# Nanobody replacements against a Streptomyces carrier domain-containing protein

The target was a carrier domain-containing protein from Streptomyces.

Target sequence: MERSTASEPPTLDELREAVAGLLGTTPEDIPVDGNLLQLGVDSICVMRLVNGWRRAGLRVSSRELFAEPTLLAWHRHLDALGHDTSGEARR

Starting nanobody, numbered sequentially along the chain: EVQLVESGGGLVQPGGSLRLSCVGSGRISGSLYLGWYRQAPGQEPEFLARIFSSGRTRYADSVKGRFTISRDLAKSTVYLQMDYLKPEDTAVYYCNAISLSLGTEAWGQGTQVTVSS

Folding the sequences together gives this model.
């Protein structure tokens, strides 16, 4: 069964591009395991991402994003939200 | 910040096609999520399609195989090609942009599509 039409999470590449856009740089400058806070992603940047993802149907928590501030951790968290008990697009 | 203007709606017979356009003022970059929704009278708004920053697309089941979203970033335009139209597709169609970098969302004013048998 397909998942909710509004709540598909970003791919790792899409997430990397989004963060690069926030920082005014290119995706190649953002290591997937690098500390995003050290790269310049502050609380305002996180809240902007949270607001945008909420508008796209993902109920993401800023608390979890701050707890592990890397693209890999963020991708795992976002992906889990998209594949929650709401049904799996892969069925 | 970004303003969106839809066009291309109109009256079409069942089985016909229409192509909707949505032109953005200001910067429409590849970092935007761009999408289309529709709302028929007395109904909740319905998600139809989204094109992500990567160019990856997503469709509602109700339109998969009949509708195609695309974009031309050089023209700041997103499109919805609608084929095999049915009376049930009659609605006001809205384009939508989400800026992750700003945390904002923009909507167009809508364009009416009427599919009349």
């Amino acid at each position: 069964m397909e998942r909710s039409t509004a709540s598909e999470p970003p791919t790792l590449d899409e997430l990397r591009e989004a963060v690069a856009g926030l920082l005014g740089t290119t995706p190649e400058d953002i290591p997937v395991d690098g500390n995003l806070l050290q790269l310049g992603v502050d609380s305002i940047c996180v809240m902007r991402l949270v607001n945008g993802w909420r508008r796209a149907g993902l109920r993401v928590s800023s608390r979890e994003l701050f707890a592990e501030p890397t693209l890999l951790a963020w991708h795992r968290h976002l992906d889990a939200l998209g594949h929650d008990t709401s049904g799996e697009a892969r069925r | 910040e970004v303003q969106l203007v839809e066009s291309g709606g109109g009256l079409v017979q069942p089985g016909g096609s229409l192509r909707l356009s949505c032109v953005g003022s200001g910067r429409i970059s590849g970092s935007l999520y761009l999408g289309w929704y529709r709302q028929a009278p007395g109904q909740e708004p319905e998600f139809l399609a989204r094109i992500f920053s990567s160019g990856r697309t997503r469709y509602a089941d109700s339109v998969k195989g009949r509708f195609t979203i695309s974009r031309d970033l050089a023209k700041s335009t997103v499109y919805l090609q609608m084929d095999y139209l049915k009376p049930e597709d009659t609605a006001v169609y809205y384009c939508n942009a989400i800026s992750l970098s700003l945390g904002t969302e923009a909507w167009g004013q809508g364009t009416q599509v009427t599919v009349s048998s």

All structures and outcomes were computed, not measured in experiments.

## Round 1: F to L at position 52, S to D at position 99, E to A at position 105

In the starting nanobody, F52 (CDR2) grazed target E8 and E14. In CDR3, S99 had no steady contact, and E105 formed a salt bridge with target R55.

Predicted affinity rose sharply, and this variant became the reference, the best design so far and the basis for further replacements. The pose shifted: L52 packed against target E14 and E17, A105 against R55 and A56, and D99 still lacked a partner. Binder Y33 left target A56 for P10, E14 and A18, while binder S54 lost E14. Smaller side chains may have allowed a better fit, though no replacement could be credited individually.

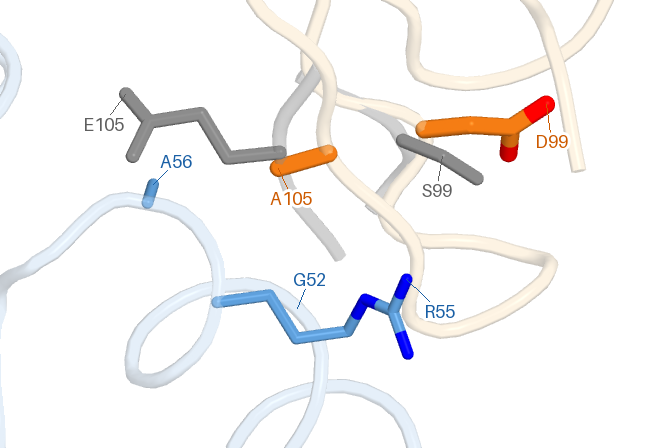
E to A at position 105 and S to D at position 99 (old side chains gray, new orange), with target G52, R55 and A56 (blue). Each close-up shows one of several predicted models, with close polar atoms joined by dashes; the discussion ignores those that don't recur across predictions.

## Round 2: L to V at position 52, S to I at position 101

Binder L52 rested against target E14 and E17, while S101 (CDR3) only brushed L22 and R48.

Predicted affinity fell steeply, and no reliable pose emerged. Valine may have been too short, or isoleucine too bulky.

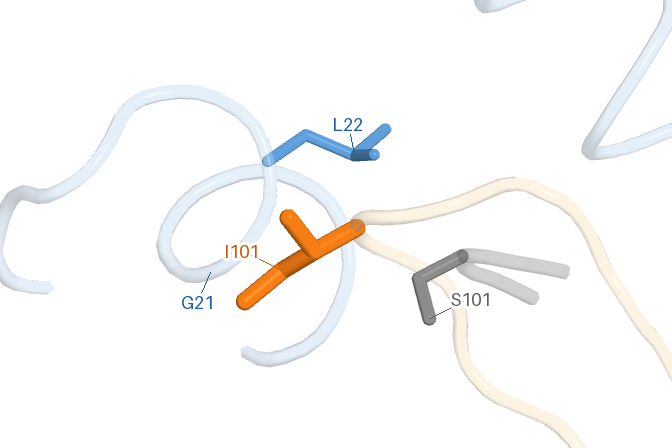
S to I at position 101, with target G21 and L22.

## Round 3: R to S at position 56

R56, in CDR2, formed a salt bridge with target E17.

This replacement alone brought a large fall in predicted affinity and left the pose uncertain. Serine probably lacked the charge and reach that the glutamate required.

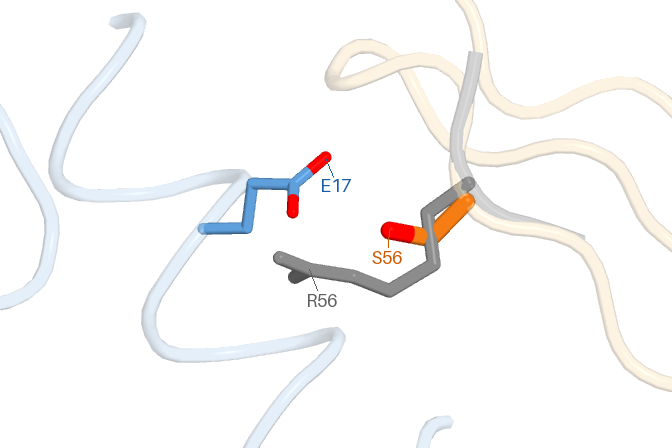
R to S at position 56, with target E17.

## Round 4: R to G at position 50

R50 (CDR2) packed against target E8, hydrogen-bonded to its backbone and paired with the charge of E14.

Predicted affinity dropped sharply, with no dependable pose. Glycine presumably removed an anchor linking the target's N-terminal loop and the adjoining helix.

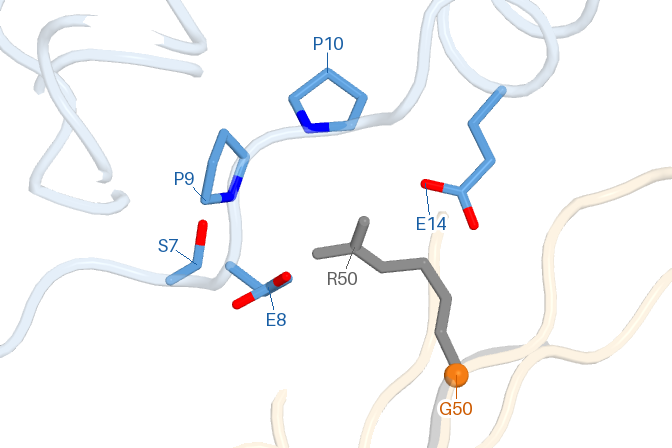
R to G at position 50, with target E8, P9, P10 and E14.

## Round 5: S to I at position 31, S to T at position 54, R to E at position 58

S31 (CDR1) had no stable partner. In CDR2, S54 hydrogen-bonded to target E17, and R58 touched T11 and formed salt bridges with E8 and E14.

A steep fall in predicted affinity followed, without a settled pose. Placing glutamate beside target glutamates was a plausible cause, although it was not tested alone.

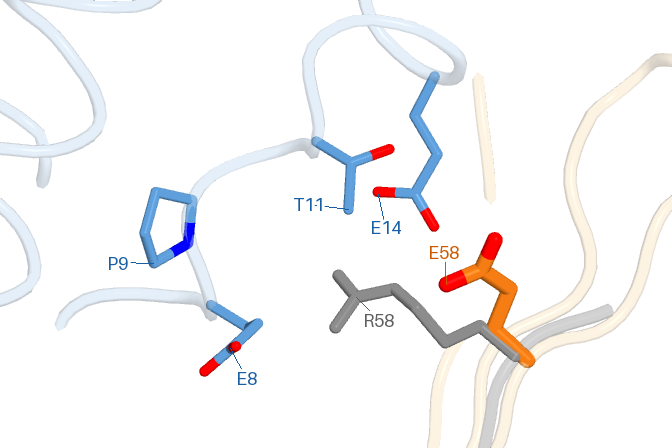
R to E at position 58, with target E8, T11 and E14.

## Round 6: R to F at position 58, G to S at position 103

Binder R58 paired with target E8 and E14, while G103 (CDR3) made a backbone hydrogen bond to N51.

The model found no convincing pose, and predicted affinity fell far. Phenylalanine could not form salt bridges, and serine may have disturbed the loop.

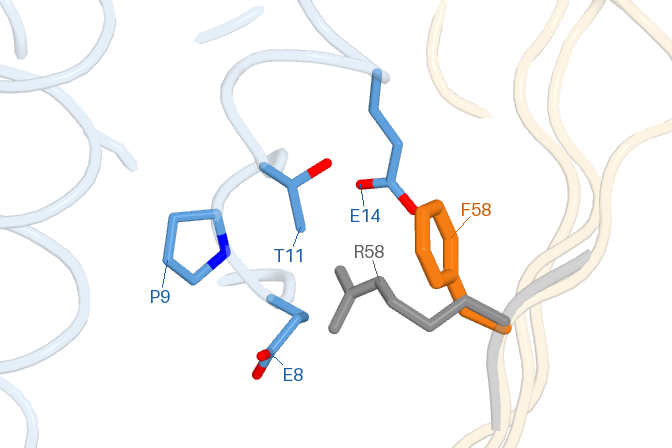
R to F at position 58, with target E8, T11 and E14.

## Round 7: S to I at position 31

S31, in CDR1, made no lasting contact with the target.

Predicted affinity rose, and the variant became the reference. I31 had no steady partner either, so the contacts did not explain the gain. The result did suggest that position 54 or 58 had caused the loss in round 5.

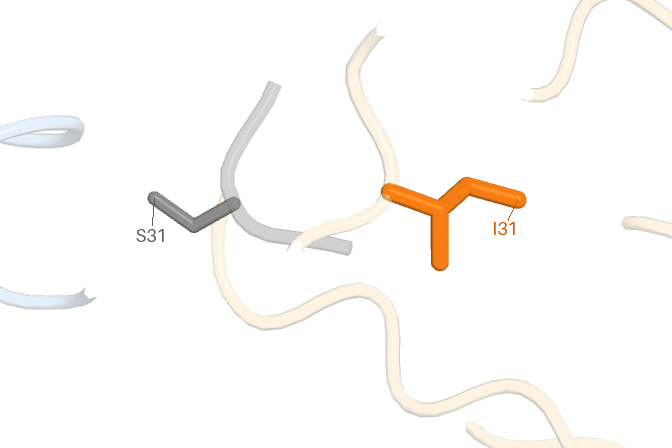
S to I at position 31, with no target residue near enough to draw.

## Round 8: L to I at position 100, T to S at position 104, A to L at position 105

In CDR3, L100 packed against target L49, G52 and W53, T104 skimmed G52 and R55, and A105 lay against R55 and A56.

Predicted affinity fell heavily, and the pose became unreliable. Altered branching at position 100 or added bulk at 105 may have spoiled the fit against the target helix.

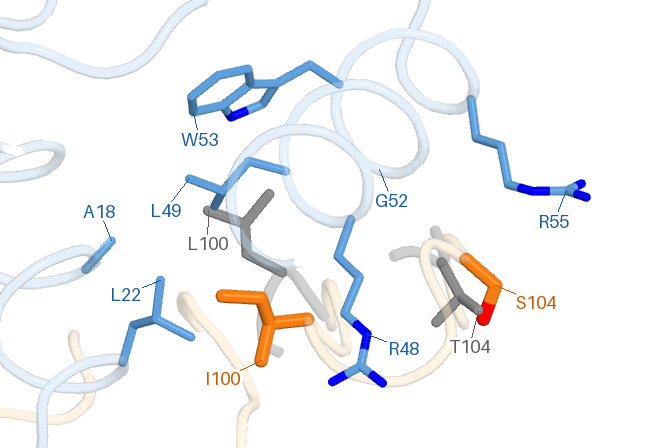
L to I at position 100 and T to S at position 104, with target L49, G52, W53 and R55.

## Round 9: Y to K at position 33

Y33 (CDR1) packed against target P10, E14 and A18 and hydrogen-bonded to the E14 backbone.

The result was a large fall in predicted affinity, with no clear pose. Despite the nearby glutamate, a flexible positive side chain apparently could not substitute for the ring's broad surface.

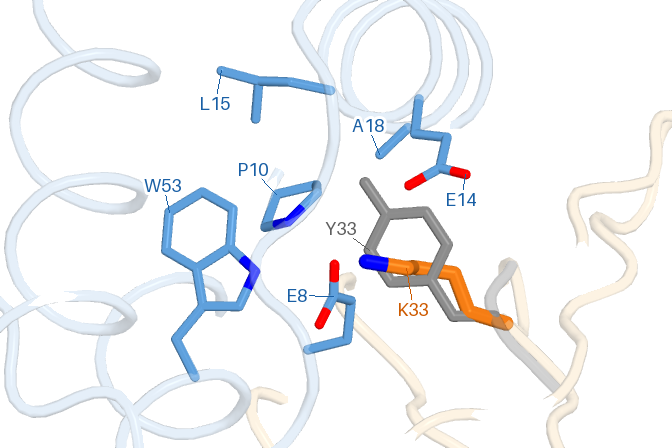
Y to K at position 33, with target P10, E14 and A18.

## Round 10: L to Q at position 52, R to K at position 58

Binder L52 contacted target E14 and E17, while R58 touched T11 and paired with E8 and E14.

Predicted affinity fell markedly. In a different pose, Q52 hydrogen-bonded to target E14 and the E8 backbone, while K58 only grazed S4, T5 and A6. The new hydrogen bonds seemed a poor exchange for the salt bridges, which lysine's charge had not preserved in this variant.

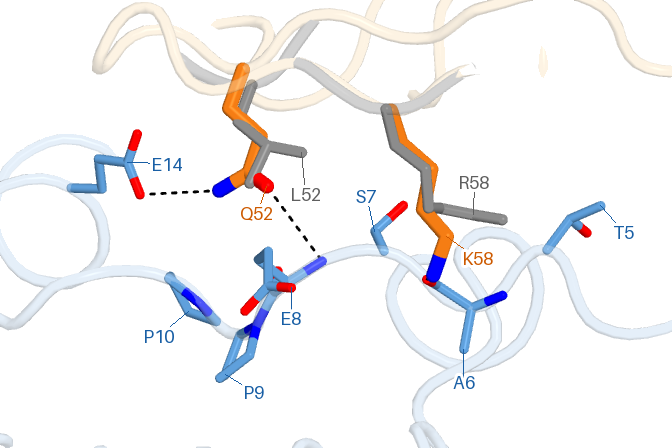
L to Q at position 52 and R to K at position 58, with target T5, A6, E8 and E14.

## Round 11: L to N at position 100

Binder L100 lay on the nonpolar patch formed by target L49, G52 and W53.

Predicted affinity fell. N100 still touched L49 and hydrogen-bonded to its backbone, but lost G52 and W53. Binder L32 gained target E17, and binder I98 gained G52. These additions probably could not repay the lost hydrophobic packing.

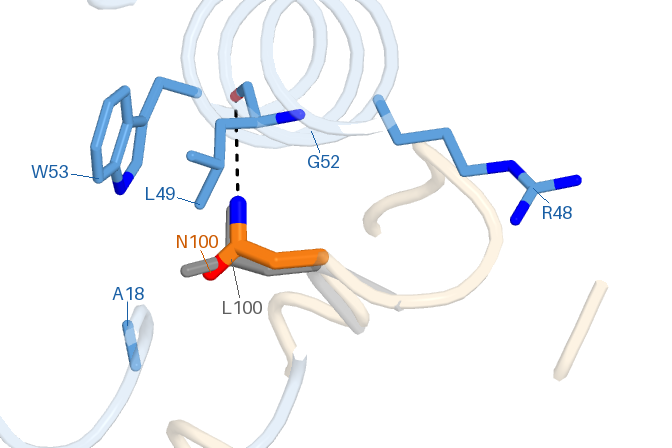
L to N at position 100, with target L49, G52 and W53.

## Round 12: R to N at position 58, I to L at position 98

Binder R58 formed salt bridges with target E8 and E14, and I98 (CDR3) touched A56.

Down went predicted affinity, by a wide margin, and no trustworthy pose remained. Lost charge was a likely reason, though leucine's different shape may have contributed.

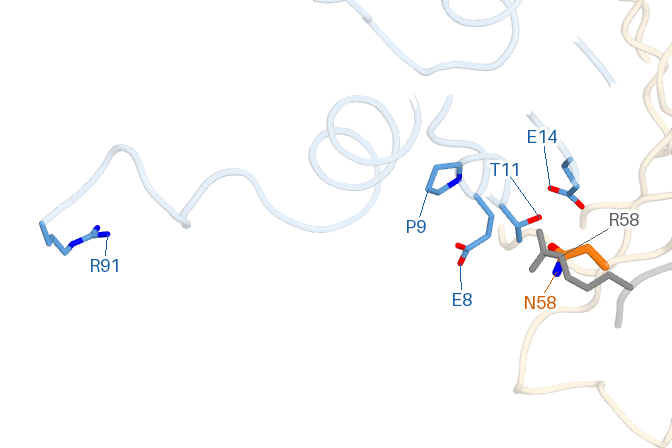
R to N at position 58, with target E8, T11 and E14.

## Round 13: Y to G at position 33, S to H at position 54

Binder Y33 covered target P10, E14 and A18, and S54 hydrogen-bonded to E17.

Predicted affinity fell sharply, leaving the pose unresolved. Glycine may have left a cavity, or histidine may have crowded E17.

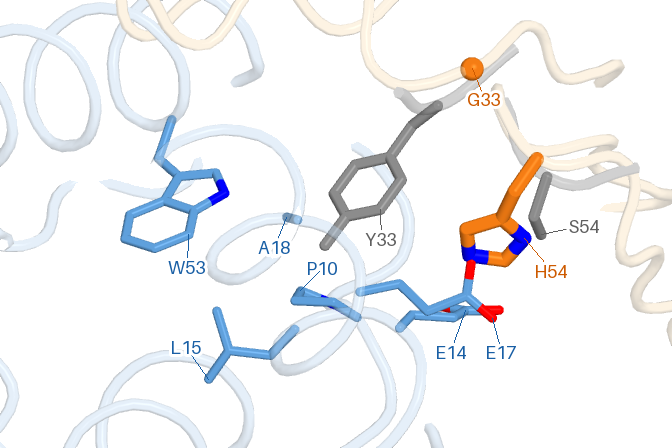
Y to G at position 33 and S to H at position 54, with target P10, E14, E17 and A18.

## Round 14: L to Q at position 32, Y to P at position 33, L to I at position 52

In CDR1, L32 touched target A18, and Y33 lay across P10, E14 and A18. Binder L52 met E14 and E17.

No secure pose appeared, and the fall in predicted affinity was large. Proline, which removed the aromatic ring and constrained the backbone, was a likely but unproven cause.

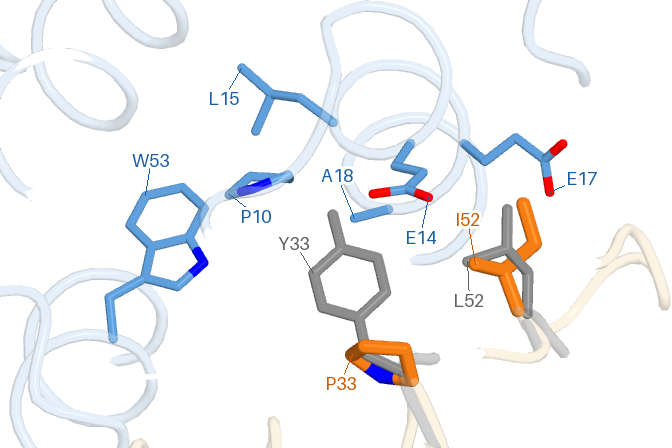
Y to P at position 33 and L to I at position 52, with target P10, E14, E17 and A18.

## Round 15: L to Q at position 32, Y to F at position 33

Binder L32 rested on target A18, while Y33 packed on P10, E14 and A18 and hydrogen-bonded to the E14 backbone.

With this pair, predicted affinity rose, making the variant the reference. Q32 and F33 kept the packing, but the hydrogen bond disappeared and binder L100 lost target G52. The ring thus seemed to matter more than its hydroxyl. The contacts did not explain the gain, and neither replacement was tested separately.

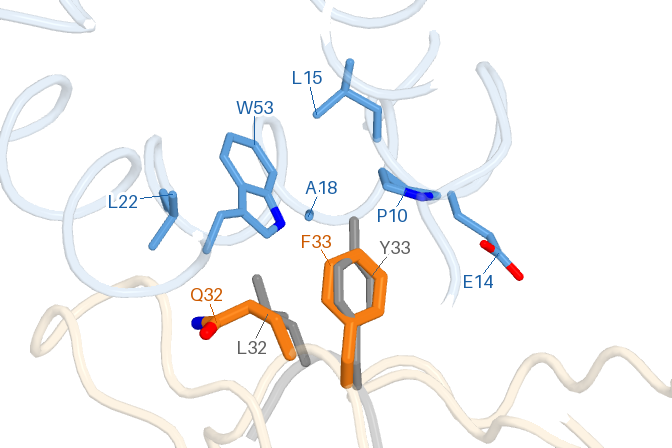
Y to F at position 33 and L to Q at position 32, with target P10, E14 and A18.

## Round 16: F to R at position 33, R to N at position 56

Binder F33 packed against target P10, E14 and A18, and R56 paired with E17.

Predicted affinity fell steeply, without a credible pose. Losing either the ring or the salt bridge might have sufficed, as rounds 9 and 3 suggested.

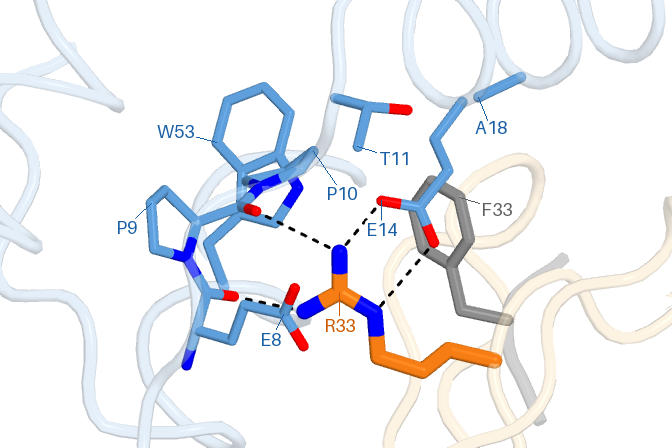
F to R at position 33, with target P10, E14 and A18.

## Round 17: L to R at position 52, R to N at position 58, A to E at position 105

Binder L52 touched target E14 and E17, R58 paired with E8 and E14, and A105 met R55 and A56.

The pose became doubtful as predicted affinity fell substantially. Arginine at position 52 apparently could not compensate for its removal at 58, although any of the replacements could have been responsible.

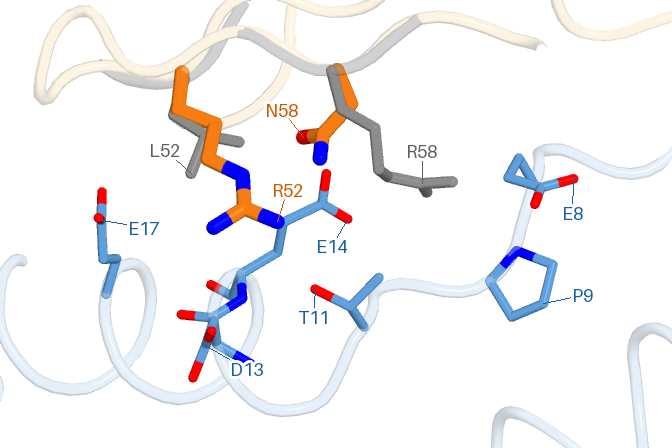
L to R at position 52 and R to N at position 58, with target E8, E14 and E17.

## Round 18: G to D at position 103

The backbone of binder G103 hydrogen-bonded to target N51.

Predicted affinity fell sharply. D103 packed against target R48 and N51 without forming a salt bridge, and the backbone hydrogen bond vanished, while binder L100 regained target G52. Glycine's small size or flexibility probably allowed the loop's close approach.

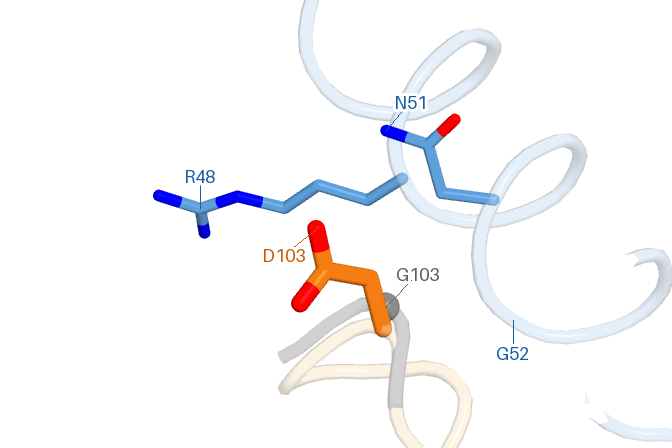
G to D at position 103, with target R48, N51 and G52.

## The resulting design

The best design came from round 15 and carried I31, Q32, F33, L52, D99 and A105. Its predicted affinity was far above that of the start, and its interface was modelled with confidence.

Final sequence: EVQLVESGGGLVQPGGSLRLSCVGSGRISGIQFLGWYRQAPGQEPEFLARILSSGRTRYADSVKGRFTISRDLAKSTVYLQMDYLKPEDTAVYYCNAIDLSLGTAAWGQGTQVTVSS

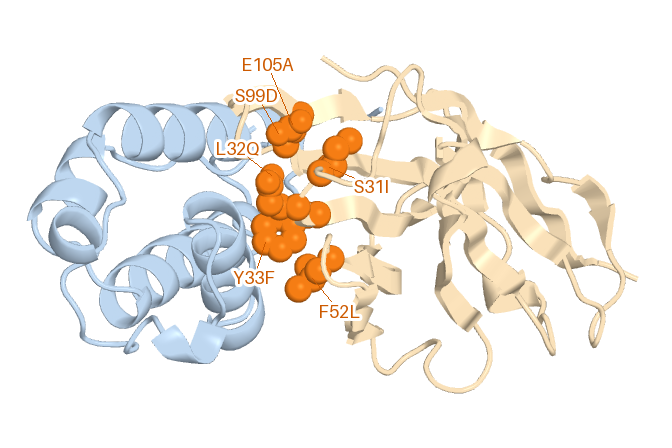
The whole final complex, with the target pale blue, the binder pale orange and side chains differing from the start as orange spheres.

## What the predictions favored

Target E8, E14 and E17 called for arginines at binder positions 50, 56 and 58, although 58 was never changed alone. L52 and S54 accompanied them in the best design.

Target P10, E14 and A18 favored an aromatic ring at binder position 33, while target L49 and W53 favored hydrophobic L100, supported by I98. Glycine at binder position 103 preserved the backbone bond to target N51, and small A105 fitted beside R55 and A56. Framework residues, including Y37, F47 and W107, contacted the target's N-terminal loop but went untested.

The predictions argued against removing the arginines, giving up the ring, making position 100 polar or adding a side chain at 103.